Engineer: The target is a bacterial toxin: MEFEFDEKKSDGNKQKHGLNFYEAQILFFDNNALQLKTLTVDEERRYLLIAMLENKHWSLIFTIRELESGEGFTNKIRIISARRSRQKERDLYEKNKTDSTRIG

The starting binder is a nanobody: EVQLVESGGGLVQAGGSLRLSCAASGFTVSSYYMGWYRQAPGKQRVVVASIFTDGTTLYANSVKGRFTISRDNAKNTVYLQMNSLKPEDTAVYYCARVDILSPGGISSWGQGTQVTVSS

Co-folded model of the target and the binder:
């Protein structure tokens, strides 16, 4: 599995915000998702994913770990939290979507 | 070169079923995240189903329980089985190879296949 997370935090996130970390993984598939660097915590860089799911904006905090494998390096995504986006985050998402052109 | 070719779309009555196919060339489908997306008239293109390299699947809530994403690695093909179709499922359906850690996320699209569900 290329995603990882704490199961208790995932359950808590479902109770508090209505989205567990299994469900939240689909946010990474939003064609218009915005990924931003944020603060480093305990020497791990955290990232903010701003994405839309079913007409709602979600803000998800994650880290990336490079793990050495038999075929070189692989990435694992550790999901830390997911919540409804705040107004500034929604504005960034919508601005980025408007400024982008899809080709393909 | 990477190519994705969708097929299997058509006109179907509400409650009916369709199976979409996405034939891939230039890469191995099991080595990448793959997704089915749809775009209704006047709407943005949105993900409906995804399949991971390890076979894990995810679905949008609007299609969960009705749609199934799968793949046949021998045919290098991804499928979307669509059951209990509703008029709101009417859209052009696209297959995509996805890089979830790149801005914009999608590295390749197919040309799309039209699905029309009549009431």
């Amino acid at each position: 599995m290329e995603f990882e997370f704490d199961e208790k935090k995932s359950d808590g996130n479902k109770q508090k915000h209505g989205l567990n970390f299994y469900e939240a993984q689909i946010l990474f598939f939003d064609n218009n998702a915005l990924q931003l660097k944020t603060l480093t915590v305990d020497e791990e860089r955290r990232y903010l994913l701003i994405a839309m799911l079913e007409n709602k904006h979600w803000s998800l905090i994650f880290t990336i770990r490079e793990l050495e494998s038999g075929e070189g390096f692989t990435n694992k995504i550790r999901i830390i939290s997911a919540r409804r986006s705040r107004q500034k985050e929604r504005d960034l998402y919508e601005k980025n979507k408007t400024d982008s052109t899809r080709i393909g | 070169e990477v190519q994705l070719v969708e097929s299997g779309g058509g006109l179907v009555q509400a409650g009916g079923s369709l199976r979409l196919s996405c034939a891939a060339s230039g890469f191995t489908v099991s080595s990448y995240y793959m997704g089915w997306y749809r775009q209704a008239p006047g709407k943005q293109r949105v993900v409906v189903a995804s399949i991971f390299t390890d076979g894990t699947t995810l679905y949008a809530n609007s299609v969960k329980g009705r749609f199934t994403i799968s793949r046949d690695n021998a045919k290098n093909t991804v499928y979307l089985q669509m059951n209990s179709l509703k008029p709101e499922d009417t859209a052009v359906y696209y297959c995509a190879r996805v890089d979830i850690l790149s801005p914009g996320g999608i590295s390749s699209w197919g040309q799309g296949t039209q699905v029309t569900v009549s009431s």

Numbering is sequential along each chain, with no antibody scheme. How does the binder sit?

Analyst: Every structure and outcome here is computed, not measured. Binder Y33, V47, S50, F52, V98 and I100 surround target F29, which lies in a helix. In CDR3, I100 also reaches target F3, F28 and I77, while L101 meets target I64 and I77. Binder Y33 and T53 hydrogen-bond to target E2, and framework Q44 to target K97.

Engineer: Would Y33L with I106A make the binder better?

Analyst: Probably not; it looks far worse. In CDR1, Y33 lies against target E2, F3 and F29, and leucine cannot reproduce its hydrogen bond. Alanine shortens the CDR3 side chain that meets target N31. No reliable pose emerges, so either mutation could be responsible.

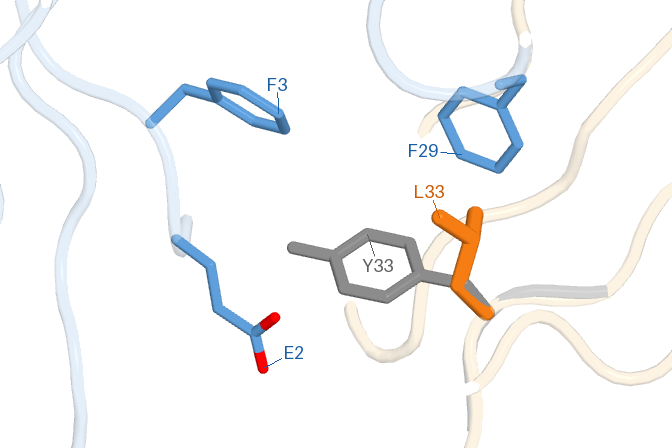
Y33L is overlaid on the earlier pose, with the old side chain gray, the new one orange and target E2, F3 and F29 blue. The close-ups each come from a single predicted structure, whose polar contacts are dashed; some don't hold up in repeat predictions, and the text doesn't count them.

Engineer: Does S107T outperform the starting design at binding?

Analyst: Yes, it is predicted to, and it becomes the current lead. Neither side chain at this CDR3 position holds a target contact. Elsewhere, binder P103 gains contacts with target A33 and Q35, and Q44 bonds to target Y93, while T53 loses its bond to target E2. The branched threonine may help indirectly by shaping the loop.

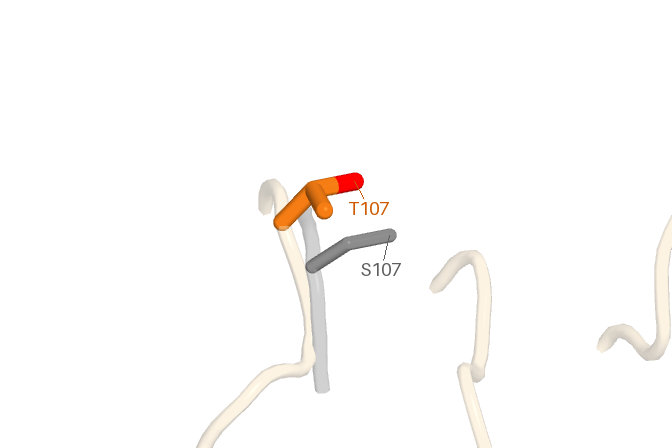
S107T is shown with no target residue near enough to draw.

Engineer: Is a design with Y33W and Y59G likely to gain or lose affinity?

Analyst: It is predicted to lose affinity. In the current lead, Y33 bonds to the target's M1 backbone and touches M1 and F29. Tryptophan instead bonds to target E2 and meets F3, F28, F29 and I77. Binder position 59 only grazes target I26 either way. Framework hydrogen bonds to target E54, Y93 and K97 disappear, which may outweigh the added packing.

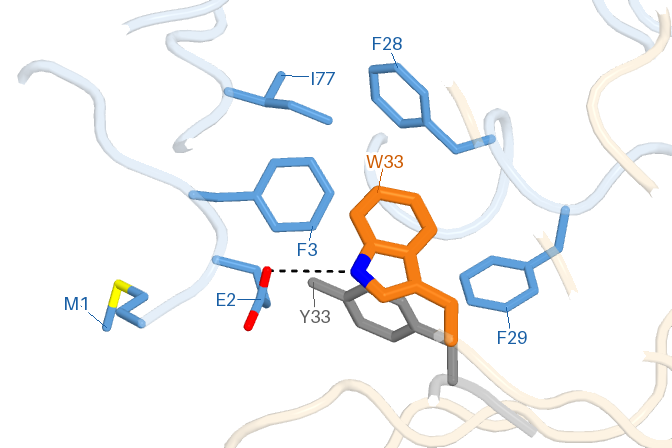
Y33W is shown with target M1, E2, F3, F28, F29 and I77.

Engineer: Could you tell me whether F52L with S102R improves affinity?

Analyst: Yes, predicted affinity improves, and both mutations join the current lead. In CDR2, leucine keeps phenylalanine's contacts with target F3 and F29 but gives up Q25, and binder L58 now reaches F29 too. Binder position 102 has no stable contact before or after, and the recent P103 contacts and the bond to target Y93 vanish. A better fit around F29 is plausible, but neither mutation can be credited alone.

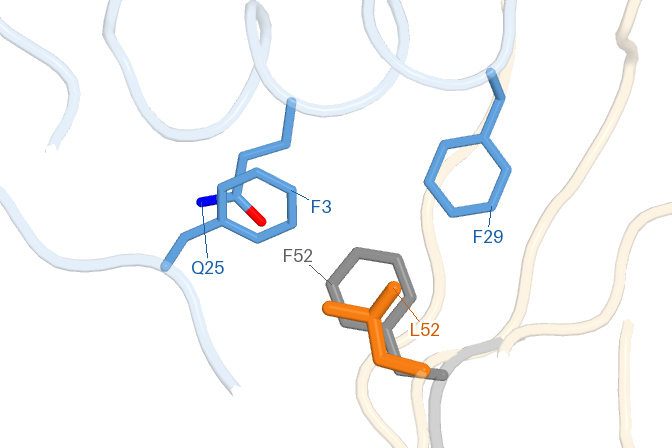
F52L is shown with target F3, Q25 and F29.

Engineer: Would L58F with V98E make the binder better?

Analyst: Probably not; it looks much worse. Binder L58 rests on target Q25, I26 and F29, and V98 also touches F29. The variant cannot be placed with confidence. Glutamate may bury a charge against that aromatic ring, or the larger phenylalanine may crowd the helix.

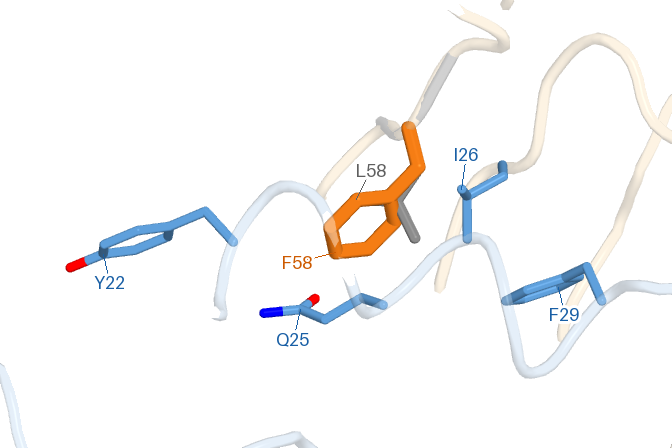
L58F is overlaid on the earlier pose beside target Y22, Q25, I26 and F29.

Engineer: Does Y33D with I106V outperform the current lead?

Analyst: Yes, in the predictions it does, and both are carried forward. Aspartate preserves tyrosine's bond to the target's M1 backbone and its contacts with M1 and F29. Binder position 106 only brushes target N31 with either side chain. Binder T53 gains a bond to the M1 backbone and I100 now touches M1, so the pair may help the target's N-terminus settle in.

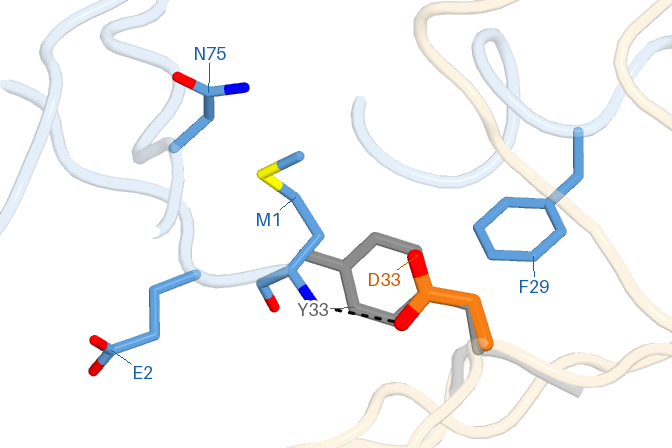
Y33D is shown with target M1, E2, F29 and N75.

Engineer: Is I100P with V106I likely to gain or lose affinity?

Analyst: A loss is expected. Proline keeps contact with target M1, F28 and F29 and the backbone bond to Q35, but no longer reaches F3 or I77. The restored I106 meets target N31, as do binder Y37 and R45. Those gains on a polar loop apparently do not repay the lost hydrophobic reach.

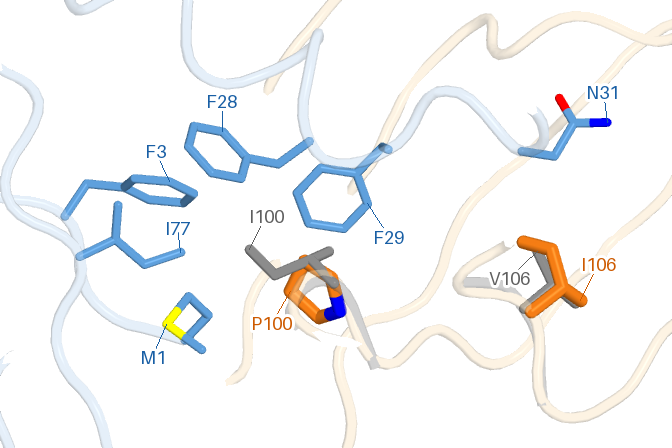
I100P and V106I are shown with target M1, F3, F28, F29, N31 and I77.

Engineer: Does L52W with V106E improve affinity?

Analyst: No, predicted affinity drops sharply. Binder L52 fits against target F3 and F29, while V106 skims target N31. Tryptophan may be too bulky, or glutamate's charge poorly accommodated, but without a dependable pose for the variant both remain guesses.

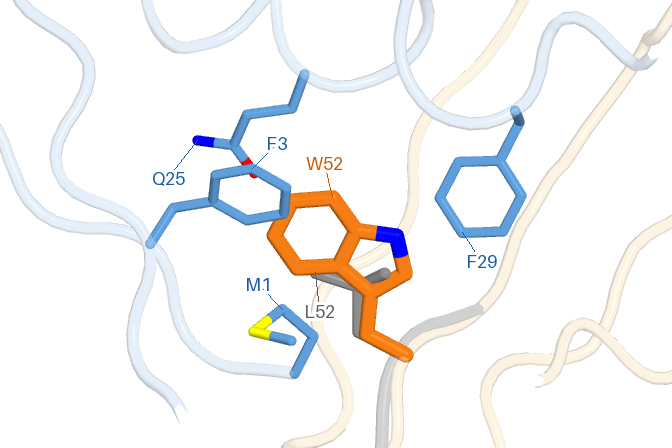
L52W is overlaid on the earlier pose beside target M1, F3, Q25 and F29.

Engineer: Would L58D with I100F make the binder better?

Analyst: Probably not; it looks far worse. Both original side chains help enclose target F29, and the variant has no convincing placement. Aspartate would put a charge beside target I26 and F29, while a rigid ring may not fit where I100 does.

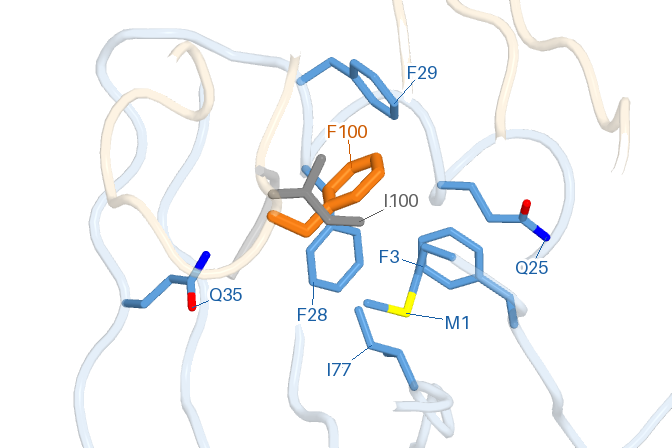
I100F is overlaid on the earlier pose beside target M1, F3, F28, F29 and I77.

Engineer: Does I100P with L101G outperform the current lead?

Analyst: No, it is predicted to underperform. In the current lead, L101 touches target M1, F62, I64, N75 and I77, adjoining the patch under I100. Neither replacement keeps a stable contact, and the binder shifts, bringing its P103 and G104 against target F28. This suggests that the two aliphatic side chains hold CDR3 in place.

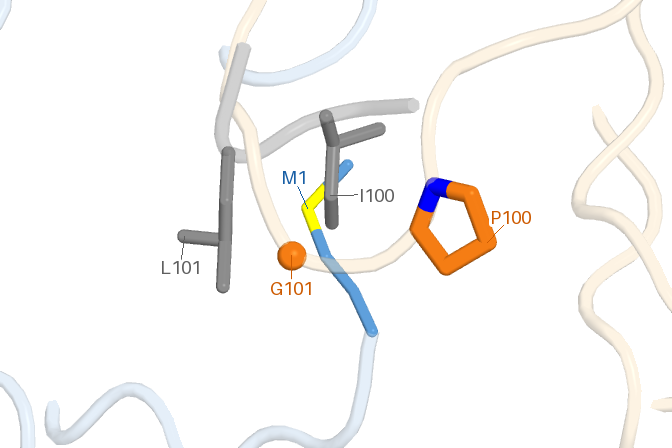
I100P and L101G are shown near target M1, with the old binder overlaid on the new pose.

Engineer: Is D54M with L101H likely to gain or lose affinity?

Analyst: A large loss is predicted. Methionine removes the negative charge of binder D54 near target E2 but finds no lasting contact. The binder adopts a different pose, with H101 against target K56. Polar histidine probably suits leucine's hydrophobic patch poorly, though the two mutations are not separated here.

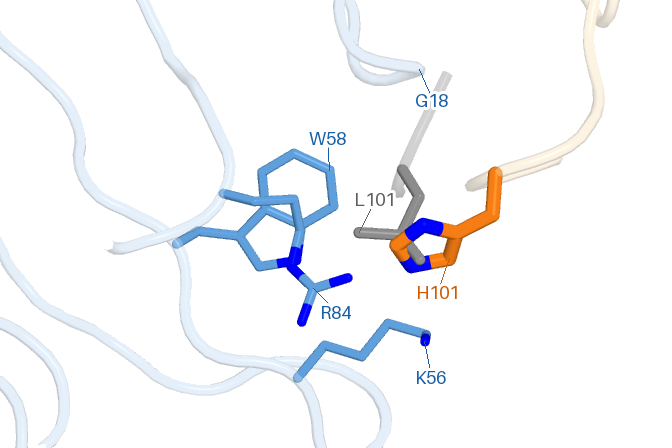
L101H is shown with target G18, K56, W58 and R84, with the old binder overlaid on the new pose.

Engineer: Can you tell me whether I100T with L101W improves affinity?

Analyst: No, computed affinity drops. Tryptophan covers most of leucine's patch and makes a backbone bond to target Q35, but threonine loses I100's contacts apart from a faint touch on target M1. Binder T53 also loses its bond to M1. Extra bulk at 101 seems unable to replace hydrophobic packing at 100.

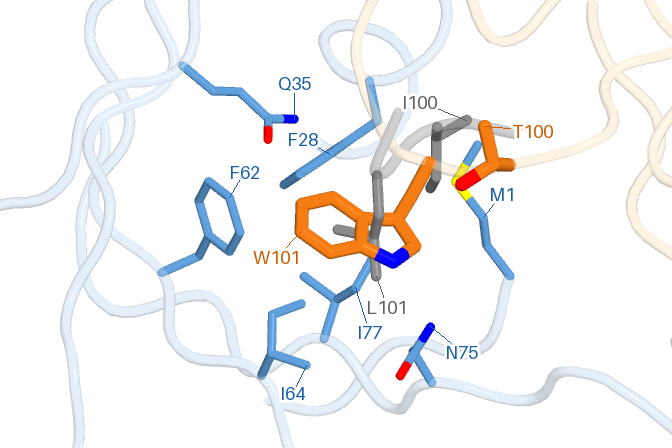
L101W and I100T are shown with target M1, F28, Q35, F62, I64, N75 and I77.

Engineer: Would L52G with D54N make the binder better?

Analyst: Probably not; it looks about unchanged, so the current lead stays. Glycine gives up target F3 and F29, while asparagine removes the like charge near target E2. Binder Y37 gains contact with target N31, and S62 loses a bond to target E54. The effects may cancel, or both positions may contribute little.

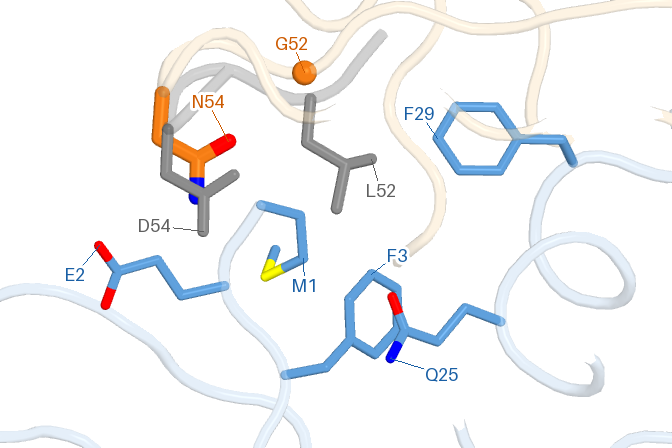
L52G and D54N are shown with target M1, E2, F3, Q25 and F29.

Engineer: Does L101N outperform the current lead?

Analyst: No, it is predicted to fall far behind. Asparagine leaves target F62, I64 and I77 and merely grazes M1 and N75, while binder I100 loses its backbone bond to target Q35. Asparagine is close to leucine in size, so this single mutation points to a need for nonpolar surface.

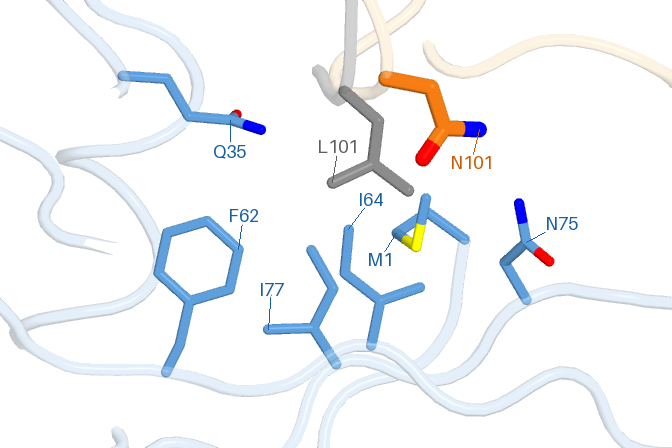
L101N is shown with target M1, Q35, F62, I64, N75 and I77.

Engineer: Is I100H likely to gain or lose affinity?

Analyst: It is expected to lose a great deal. Histidine retains target M1, F28 and F29 and bonds to the F28 backbone, but loses F3, I77 and the Q35 bond. Binder L101 also slips off target I64. A new hydrogen bond appears to be a poor trade for isoleucine's fit.

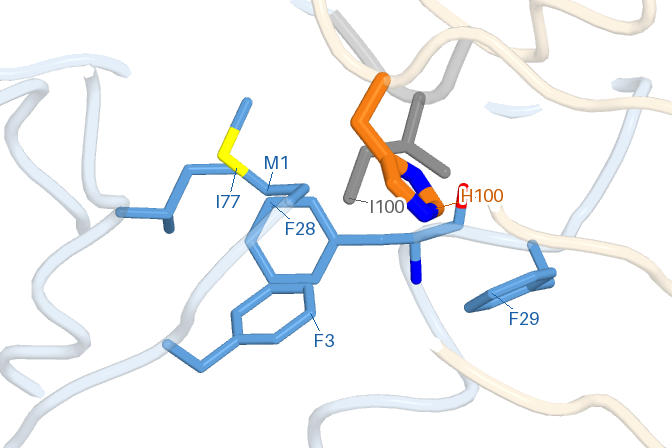
I100H is shown with target M1, F3, F28, F29 and I77.

Engineer: Does D54E with Y59I improve affinity?

Analyst: No, modelled affinity drops steeply. Binder D54 already sits near the like charge of target E2, and longer glutamate might worsen the repulsion. Binder Y59 hardly meets target I26 but might support the shape of CDR2. With no trustworthy pose, the contacts do not explain so large a loss.

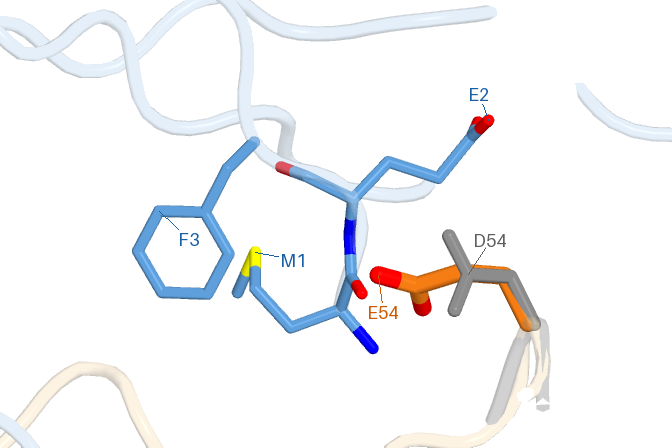
Binder D54E is overlaid on the earlier pose beside target M1, E2 and F3.

Engineer: Which design is best overall?

Analyst: The one carrying Y33D, F52L, S102R, I106V and S107T, which has a confidently modelled interface and is predicted to bind far better than the start: EVQLVESGGGLVQAGGSLRLSCAASGFTVSSYDMGWYRQAPGKQRVVVASILTDGTTLYANSVKGRFTISRDNAKNTVYLQMNSLKPEDTAVYYCARVDILRPGGVTSWGQGTQVTVSS

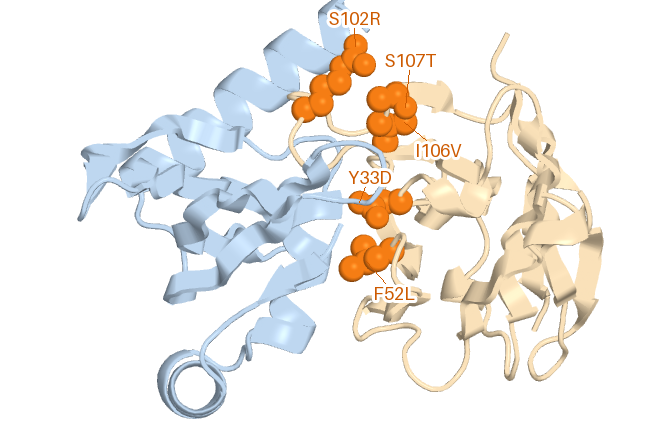
The final complex shows the target in pale blue, the binder in pale orange and the side chains that differ from the start as orange spheres.

Engineer: What does this target want from a binder?

Analyst: Above all, the predictions favor aliphatic side chains at binder 100 and 101: isoleucine against target M1, F3, F28, F29 and I77, and leucine extending to F62 and I64. Binder V47, L52, L58 and V98 add nonpolar cover around target F29, although 52 tolerates glycine when paired with D54N.

Around that core, the favored design makes hydrogen bonds from binder D33 and T53 to the target's M1 backbone, Y37 to its F29 backbone, Q44 to its K97 and S62 to its E54. Threonine is favored at binder 107 despite having no stable contact, while the other retained mutations are supported only as pairs.

The predictions argue most clearly against polar replacements at 100 and 101. Less certainly, since the evidence comes from paired mutations, they disfavor proline or phenylalanine at 100, acidic residues at 58 and 98, and larger rings at 33, 52 and 58.